A phenylalanine on a strand of the target, ringed by side chains from both binder helices, was the landmark of this site. The target was a putative thioesterase from Gammaproteobacteria, possibly a single domain of it, and the binder was a 63-residue miniprotein.

Target sequence: MHTAYIDSYKEIMRVRFRDTDAQGHMFFANYLVFADEVAGNYMRELGFDWSDTAKLPSYVFTVNASCDYIHECHAGDEVEVEVGYEKLGNTSATLGFSMRRVSDGEALAKGSFIQVFVNRDSRKPMPVPDSVRKILNASADKKT

Starting binder: SYPKIIPNANNAKDMAGLLVLMIREYERLKAAGDEEGAEFMREMIEEFAKKFLKYLEEEEKKQ

This is the structural model for those sequences.
């Protein structure tokens, strides 16, 4: 059963030799790296220009990761990575991810990150920025 | 004292993966010239690394 995302973002990434181990399989940590990369690109659309740290709405720290590694994959495989918020709390959020191989639709991995939003000056948790929370409005419009 | 943000995960593989992500974030902050953010991340990495070592020690005792 797939958890419904409030809003979602997809990107296709190609597995490279550098992402694999000596057996030719994608090393487990690189599944998380792929998910994190696509998550970062999604958050850029939500107002997080990582190249301009002075203008970031907050720090965003991943404080928990959980991953179910379903199937191996190899250099040259194209992987569709989907990310989406499953839950927005006050100062934290759960960002889900799922990965499938484009060529045959094989499920490769799924899991989630828990993020905490941190004020850049005080270094204390802060409310999820409005630039992120606005996805609730976009999701409501799409479902109407 | 003020509250600390304490990363956590439930098994060795998720802990290792989380550590990789934290190091990536540290490096991004350094590359962006955000020395204060990088130092904050380094502190979190240190605390989490201690937690990971304790986890491994506890798993060894279960032999």
């Amino acid at each position: 059963m797939h958890t419904a995302y409030i809003d979602s973002y997809k990107e296709i990434m190609r597995v490279r030799f550098r992402d694999t181990d000596a057996q030719g399989h994608m090393f487990f940590a690189n599944y998380l790296v792929f998910a994190d990369e696509v998550a970062g690109n999604y958050m850029r659309e939500l107002g997080f220009d990582w190249s301009d740290t002075a203008k970031l709405p907050s720090y965003v720290f991943t404080v928990n990761a959980s991953c179910d590694y379903i199937h191996e994959c190899h250099a040259g495989d194209e992987v569709e990575v989907e990310v989406g918020y499953e839950k927005l709390g006050n100062t934290s959020a759960t960002l889900g991810f799922s990965m499938r191989r484009v060529s045959d639709g094989e499920a490769l991995a799924k899991g989630s990150f828990i993020q905490v939003f941190v004020n850049r000056d005080s270094r204390k948790p802060m409310p999820v920025p409005d630039s992120v929370r606005k996805i609730l409005n976009a999701s409501a419009d799409k479902k109407t | 004292s003020y509250p600390k943000i304490i990363p956590n995960a439930n098994n060795a593989k998720d802990m290792a993966g989380l550590l990789v992500l934290m190091i990536r974030e540290y490096e991004r902050l350094k590359a962006a010239g955000d020395e204060e953010g990088a130092e904050f991340m380094r502190e979190m990495i240190e605390e989490f690394a201690k937690k990971f070592l304790k986890y491994l020690e506890e798993e060894e005792k279960k032999q």

All structures and outcomes here were computed, and none was measured in an experiment. The landmark, target Phe61, belonged to a stretch of strand running from Tyr59 to Cys67, which the binder covered along with a neighbouring helix. Every mutation below was in the binder, and each variant was built on the current lead, initially the starting design.

## Variant 1: Asp14 and Arg28

The first variant combined p.Asp14Gly and p.Arg28Asn. Asp14 had rested against target Ala65 and Ser66 and hydrogen-bonded to the Cys67 backbone, while Arg28 had lain on target Trp50. Upon these mutations, the complex was predicted to form less readily, and the lead stood. Gly14 only grazed Ala65, and Asn28 found no lasting partner. Either loss could have been responsible.

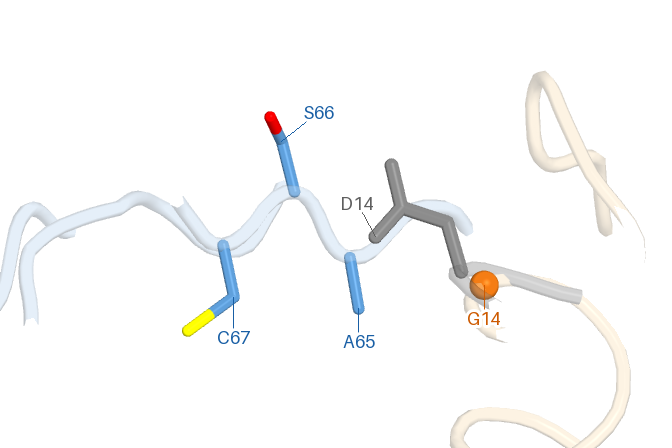
p.Asp14Gly beside target Ala65, Ser66 and Cys67, with the old side chain gray, the new one orange and target residues blue. Each close-up shows one of several predicted models, with close polar atoms joined by dashes; the discussion ignores those that don't recur across predictions.

## Variant 2: Asp14 and Leu18

Here p.Asp14Asn altered the Cys67 partner, and p.Leu18Pro replaced a leucine lying along target Thr62 to Ala65. The predicted consequence was greatly weakened binding, so neither was kept. No reliable docked arrangement emerged. Proline lacks a backbone NH and may have distorted the first helix, although the lost charge could also have mattered.

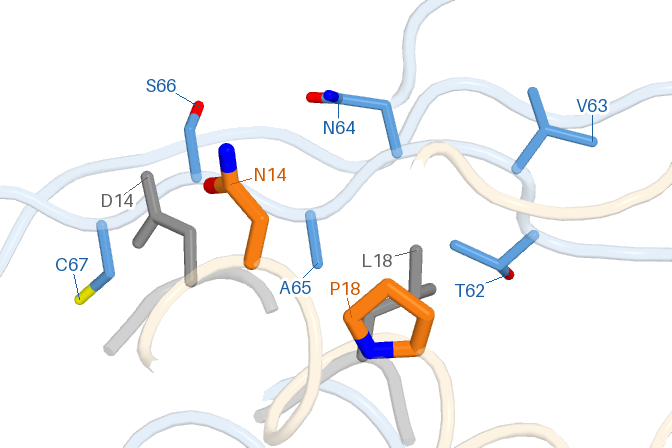
p.Leu18Pro and p.Asp14Asn along target Thr62 to Cys67.

## Variant 3: Tyr2 and Leu21

This variant carried p.Tyr2Asp and p.Leu21His. Tyr2 had only brushed target Lys124, whereas Leu21 had nestled against target Leu32, Asp36 and Phe113. Once these were introduced, the modelled interaction weakened, and the lead was unchanged. Asp2 made no persistent contact. His21 hydrogen-bonded to target Asp36 and Thr62 but left Leu32 and Phe113, suggesting that polar bonds were a poor trade for hydrophobic packing there.

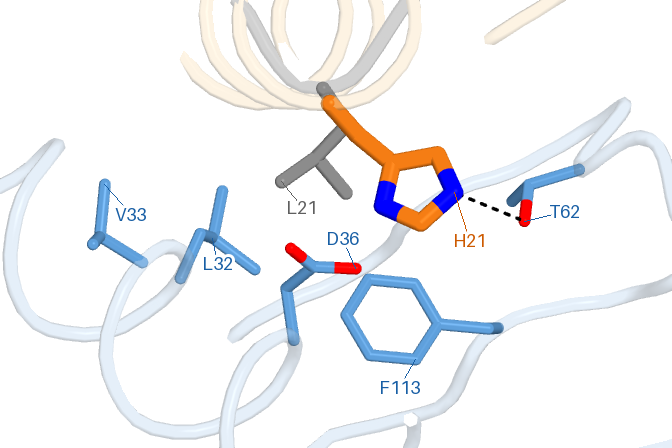
p.Leu21His among target Leu32, Val33, Asp36, Thr62 and Phe113.

## Variant 4: Leu18 and Arg24

The strand-facing leucine received p.Leu18Ser, alongside p.Arg24Lys. Arg24 had touched target Val33 and formed salt bridges with Asp36 and Glu37. This variant was expected to bind much worse and was set aside. Ser18 hydrogen-bonded to the target's Ala65 backbone but gave up leucine's packing, and Lys24 retained only the Asp36 bridge. Serine was probably too short to cover the strand.

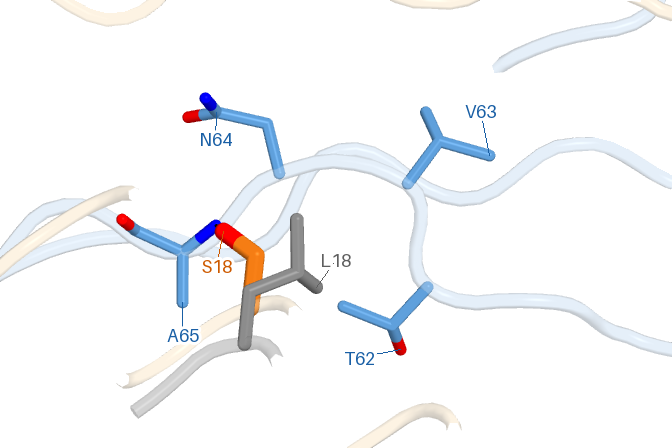
p.Leu18Ser facing target Thr62 to Ala65.

## Variant 5: Asp14, Leu18, Arg24 and Leu29

Together, p.Asp14Leu, p.Leu18Ser, p.Arg24Tyr and p.Leu29Met changed the residues that had met the target's Cys67 backbone, Thr62 to Ala65, the acidic pair and Tyr59, respectively. Carrying them, the binder was predicted to be far weaker than the current lead, which stayed. Its placement was too uncertain to read contacts from, though leucine at position 14 could not have supplied aspartate's hydrogen bond.

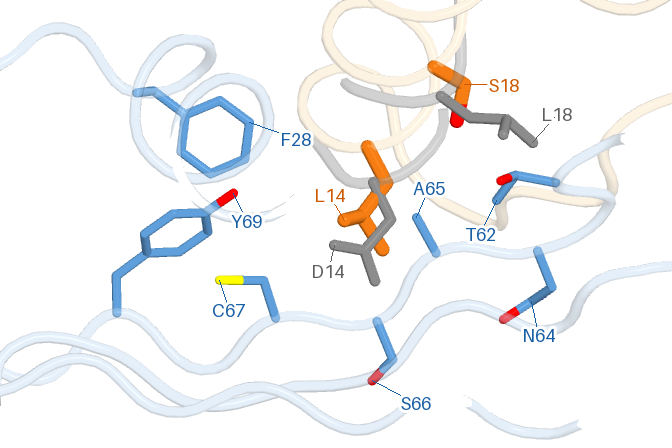
p.Asp14Leu and p.Leu18Ser near target Phe28, Thr62, Asn64 to Cys67 and Tyr69.

## Variant 6: Asp14 and Met22

Next, p.Asp14Trp replaced the aspartate bonded to target Cys67, and p.Met22Asn replaced a methionine that skimmed target Thr62. With this pair, the binder ended up binding far worse in the model, and both were dropped. Trp14 spread across target Phe28, Leu32, Ser66, Cys67 and Tyr69, while Asn22 touched Phe61 and bonded to the Thr62 backbone. However, the Cys67 hydrogen bond vanished, as did the bond from binder Asn8 to target Asn64. Extra surface apparently could not replace them.

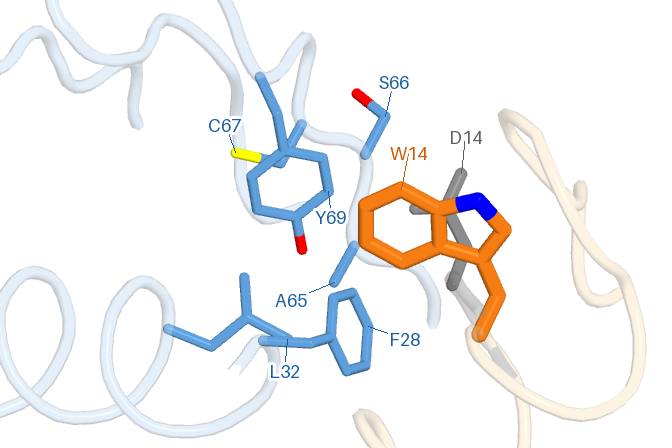
p.Asp14Trp among target Phe28, Leu32, Ala65 to Cys67 and Tyr69.

## Variant 7: Leu18 and Phe40

This variant paired p.Leu18Gln, over target Thr62 to Ala65, with p.Phe40Leu, whose original ring had met target Phe61 and Arg123. Upon these mutations, the modelled complex formed about as readily, leaving the lead in place. Gln18 lay on Val63 and Asn64 and hydrogen-bonded to the backbone of Thr62, Asn64 and Ala65. Leu40 kept both partners. Glutamine's reach and amide group plausibly let it exchange some packing for bonds to the strand.

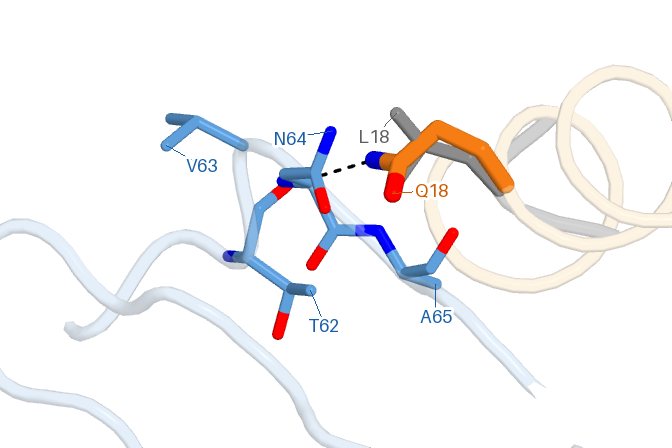
p.Leu18Gln against target Thr62 to Ala65.

## Variant 8: Leu18, Arg28, Glu36 and Phe40

The mutations were p.Leu18Phe, p.Arg28Ala, p.Glu36Asp and p.Phe40His. Leu18 had covered the target strand, Arg28 had met Trp50, Glu36 had grazed Tyr59 and Arg123, and Phe40 had met Phe61 and Arg123. The computed consequence was sharply weakened binding, and the lead held. With no dependable model of the complex, crowding by Phe18 was only one possible cause.

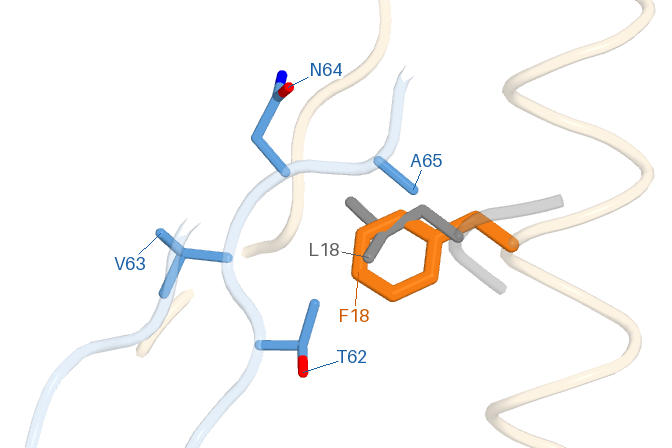
p.Leu18Phe beside target Thr62 to Ala65.

## Variant 9: Ile5, Asp14, Leu29 and Met44

This set comprised p.Ile5Val, p.Asp14Asn, p.Leu29Phe and p.Met44Gln. Ile5 had lightly touched target Val63, Val118 and Pro125, and the others had engaged Ala65 to Cys67, Tyr59 and Phe61, respectively. Once they were introduced, the predicted interaction weakened greatly, so none was retained. Val5 settled on Val63, Phe29 added target Thr53, and Gln44 stayed on Phe61. Asn14 kept the Cys67 bond without aspartate's packing, and binder Leu18 lost Val63. These modest shifts did not clearly explain so large a decline.

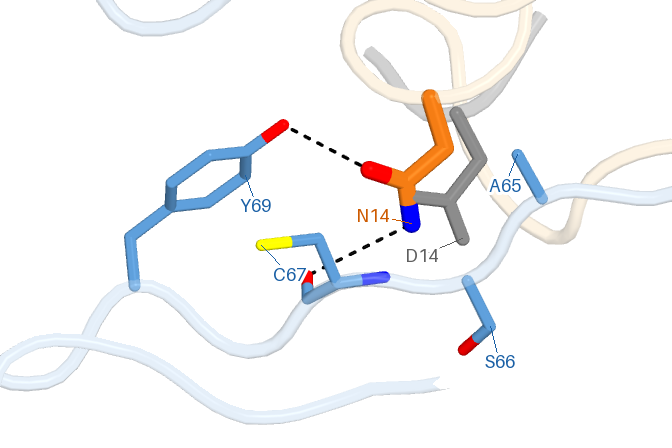
p.Asp14Asn near target Ala65, Ser66, Cys67 and Tyr69.

## Variant 10: Leu18 and Met44

Here p.Leu18Tyr, at target Thr62 to Ala65, accompanied p.Met44Gln, at the methionine resting on target Phe61. The variant was expected to bind far worse and was discarded. No trustworthy binding position was found. Like phenylalanine, tyrosine may have been too bulky against the strand, but Gln44 had also appeared in the previous variant and could have shared the blame.

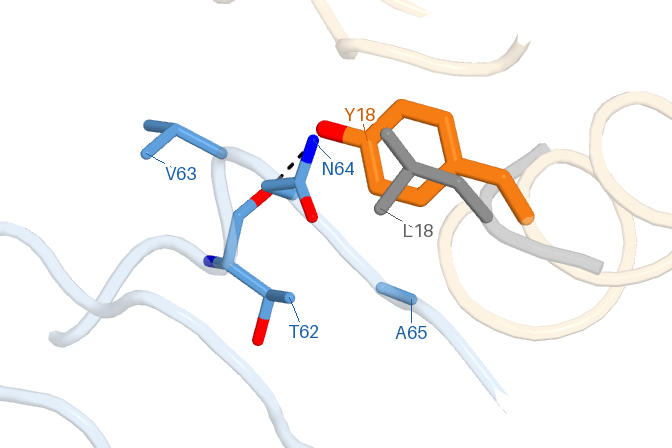
p.Leu18Tyr facing target Thr62 to Ala65.

## Variant 11: Arg24 and Phe40

In this pair, p.Arg24Met replaced the partner of target Val33, Asp36 and Glu37, and p.Phe40Trp enlarged the ring beside target Phe61 and Arg123. Carrying both, the binder was predicted to differ little from the current lead, which was kept. Met24 touched only Val33, while Trp40 reached Tyr59, Phe61 and Val118. Either the salt bridges were dispensable or the broader ring offset their loss.

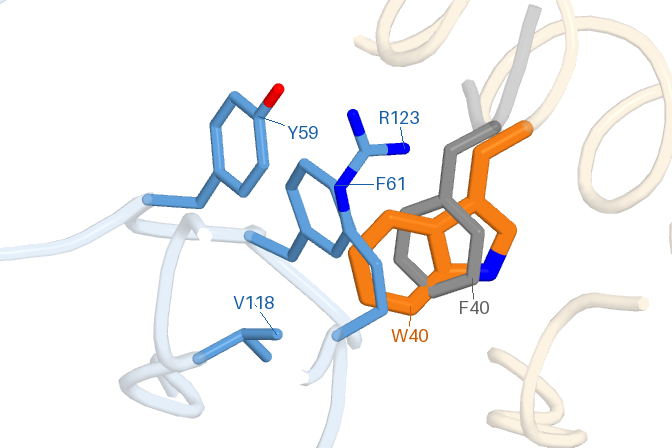
p.Phe40Trp among target Tyr59, Phe61, Val118 and Arg123.

## Variant 12: Tyr2, Leu18, Arg28 and Asp34

This variant joined p.Tyr2Phe, p.Leu18Ala, p.Arg28Ser and p.Asp34Val. The first three sites had faced target Lys124 (faintly), the strand and Trp50. Asp34, between the binder's helices, had touched target Thr53, hydrogen-bonded to Tyr59 and paired with Arg120. The binder ended up with far worse predicted binding, and the lead remained. It could not be placed with confidence. Shorter side chains at 18 and 28 and the lost charge at 34 were all plausible causes.

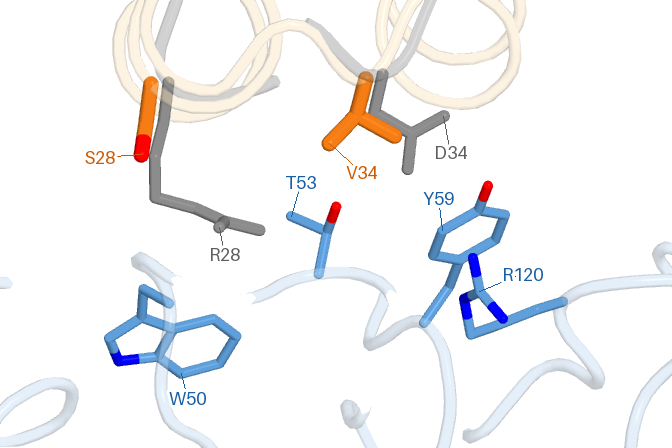
p.Asp34Val and p.Arg28Ser near target Trp50, Thr53, Tyr59 and Arg120.

## Variant 13: Lys13, Leu18, Glu25 and Phe40

The mutations were p.Lys13Ser, p.Leu18Val, p.Glu25Asp and p.Phe40Ile. Lys13 had lain on target Phe28 and Tyr69, Leu18 on the strand, and both Glu25 and Phe40 on Phe61. Upon these changes, the computed complex formed far less readily, and none was adopted. Ile40 held its partners and added Tyr59, but Ser13 and Asp25 only skimmed the target, and Val18 covered just Asn64 and Ala65. The shortened side chains probably lacked the necessary reach.

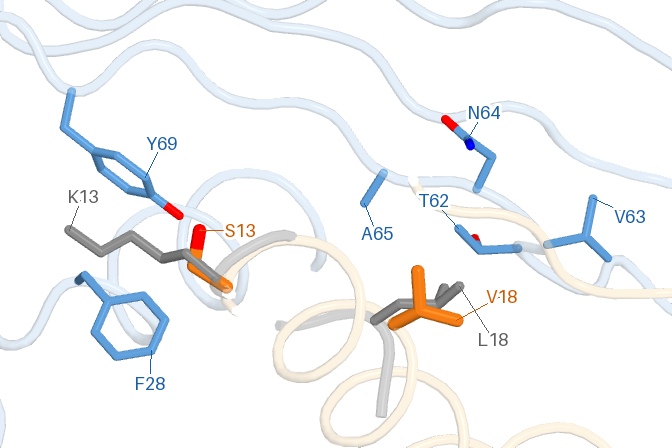
p.Leu18Val and p.Lys13Ser near target Phe28, Thr62 to Ala65 and Tyr69.

## Variant 14: Lys13 and Leu21

Here p.Lys13Met changed the contact with target Phe28 and Tyr69, and p.Leu21His changed the one with Leu32, Asp36 and Phe113. The predicted consequence was severely weakened binding, leaving the lead untouched. No convincing complex was obtained. Histidine again seemed ill-suited to this partly hydrophobic patch, but the steeper decline than in variant 3 suggested that Met13 also played a part.

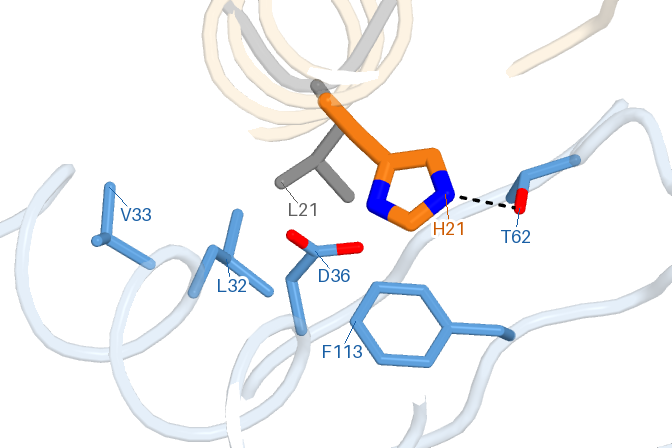
p.Leu21His beside target Leu32, Val33, Asp36, Thr62 and Phe113.

## Variant 15: Asn8 and Leu18

This variant combined p.Asn8Gln with p.Leu18Met. The backbone of Asn8 had hydrogen-bonded to target Val63 and Asn64, and Leu18 had covered Thr62 to Ala65. Once both were introduced, the modelled interaction weakened, and they were not kept. Met18 preserved leucine's contacts, but Gln8 lost the Val63 bond and binder Leu29 left target Tyr59. Disturbed backbone pairing was a likely contributor.

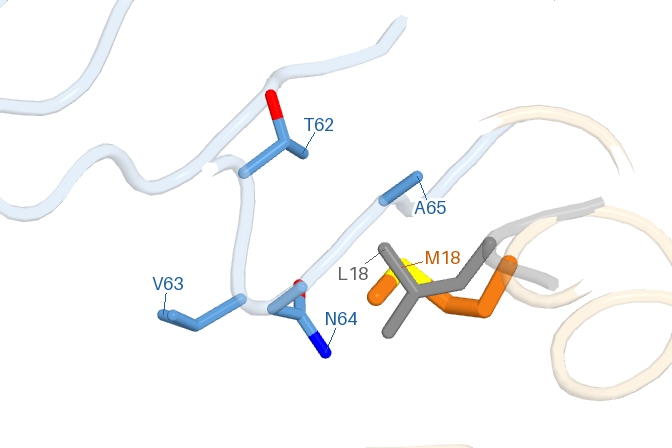
p.Leu18Met along target Thr62 to Ala65.

## Variant 16: Glu25 and Phe48

Next came p.Glu25Gln and p.Phe48Leu. Glu25 had leaned on target Phe61, while Phe48 had no regular target contact. This variant was expected to bind better and became the current lead. Gln25 stayed on Phe61 and added a hydrogen bond to the target's Val60 backbone, while Leu48 remained off the interface. Binder Leu21 gained target Val33, although Arg24 lost both salt bridges and Leu29 left Tyr59. An amide can donate hydrogen bonds where a carboxylate cannot, which may explain the gain, but an indirect effect of Leu48 was not excluded.

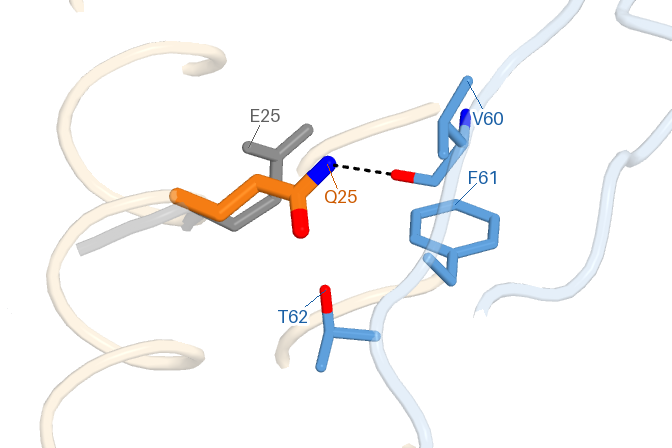
p.Glu25Gln beside target Val60, Phe61 and Thr62.

## Variant 17: Val20, Leu21, Met41 and Glu60

The new lead received p.Val20Ile, p.Leu21Val, p.Met41Glu and p.Glu60Ala. Val20 had grazed target Ala29 and Val33, Leu21 had met Leu32, Val33, Asp36 and Phe113, and Met41 had touched Phe61. Binder Glu60 had no stable partner. Carrying these mutations, the binder was predicted to be stronger, and it took over as the current lead. Ile20 packed against Ala29, Val21 met Asp36, Thr62 and Phe113, Glu41 stayed on Phe61, and Ala60 remained clear of the target. Binder Arg24 left Val33 and regained both salt bridges. The first helix may have seated better, though no single mutation could be credited.

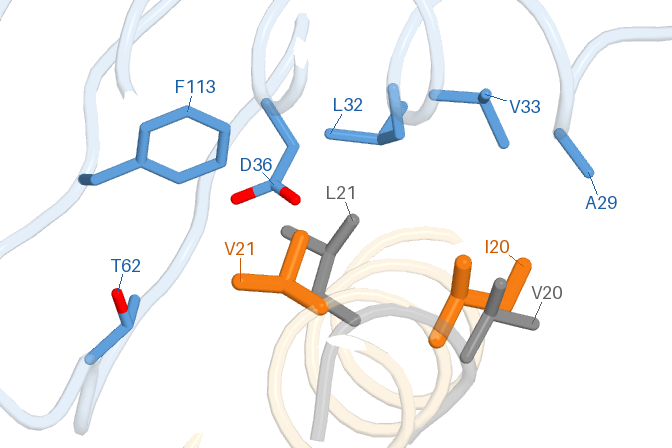
p.Leu21Val and p.Val20Ile among target Ala29, Leu32, Val33, Asp36, Thr62 and Phe113.

## Variant 18: Asn8, Leu18, Gly37 and Phe40

This variant added p.Asn8Ser, p.Leu18Asn, p.Gly37Tyr and p.Phe40Gln. Asn8 and Leu18 had held the target strand, the Gly37 backbone had hydrogen-bonded to target Tyr59, and Phe40 had rested on Phe61. With this set, the binder ended up binding far worse in the model, and the lead stood. The predicted placement was unreliable. Tyr37 may have blocked a close approach, and Asn18 may have lacked glutamine's reach.

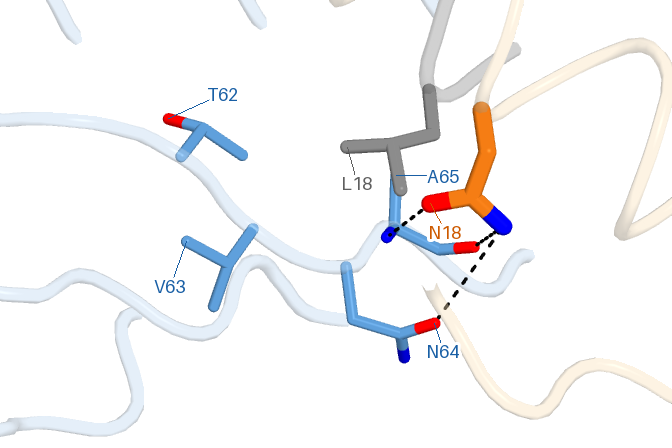
p.Leu18Asn facing target Thr62 to Ala65.

## What the predictions favored

The best design was variant 17, carrying p.Val20Ile, p.Leu21Val, p.Glu25Gln, p.Met41Glu, p.Phe48Leu and p.Glu60Ala. It was predicted to bind far better than the start, with a confidently modelled interface.

Final binder: SYPKIIPNANNAKDMAGLLIVMIRQYERLKAAGDEEGAEFEREMIEELAKKFLKYLEEEAKKQ

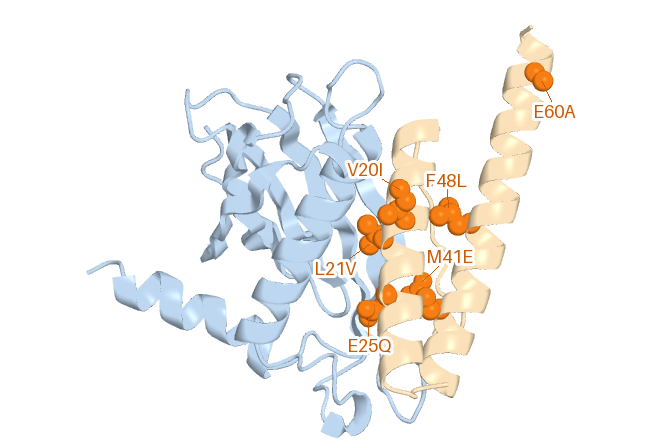
The final complex, with the target pale blue, the binder pale orange and side chains that differ from the start shown as orange spheres.

Mutations always came in groups, so these preferences were inferences. Above all, the predictions favored close contact with the target strand and hydrogen bonds to its backbone: binder Asn8 to Val63, Asp14 to Cys67 and Gln25 to Val60. Position 18 suited leucine, with glutamine tolerated. Around target Phe61, they favored a sizeable hydrophobic residue at binder position 40, where leucine and tryptophan also appeared acceptable, together with Leu29, Glu41 and Met44.

Against the target helix, the favored design placed compact hydrophobic residues at 20 and 21, Lys13 and Ala16 on target Phe28, and arginines at 24 and 28 near the acidic patch, although the bridges from Arg24 did not appear essential. Binder Asp34 and Gly37 held target Tyr59, with Asp34 also pairing with target Arg120.

The predictions argued against replacing Asp14, shortening Arg28, or introducing histidine at 21 or glutamine at 44. Their most frequent warning concerned position 18, where every variant with a short side chain, an aromatic ring or proline was expected to bind far worse.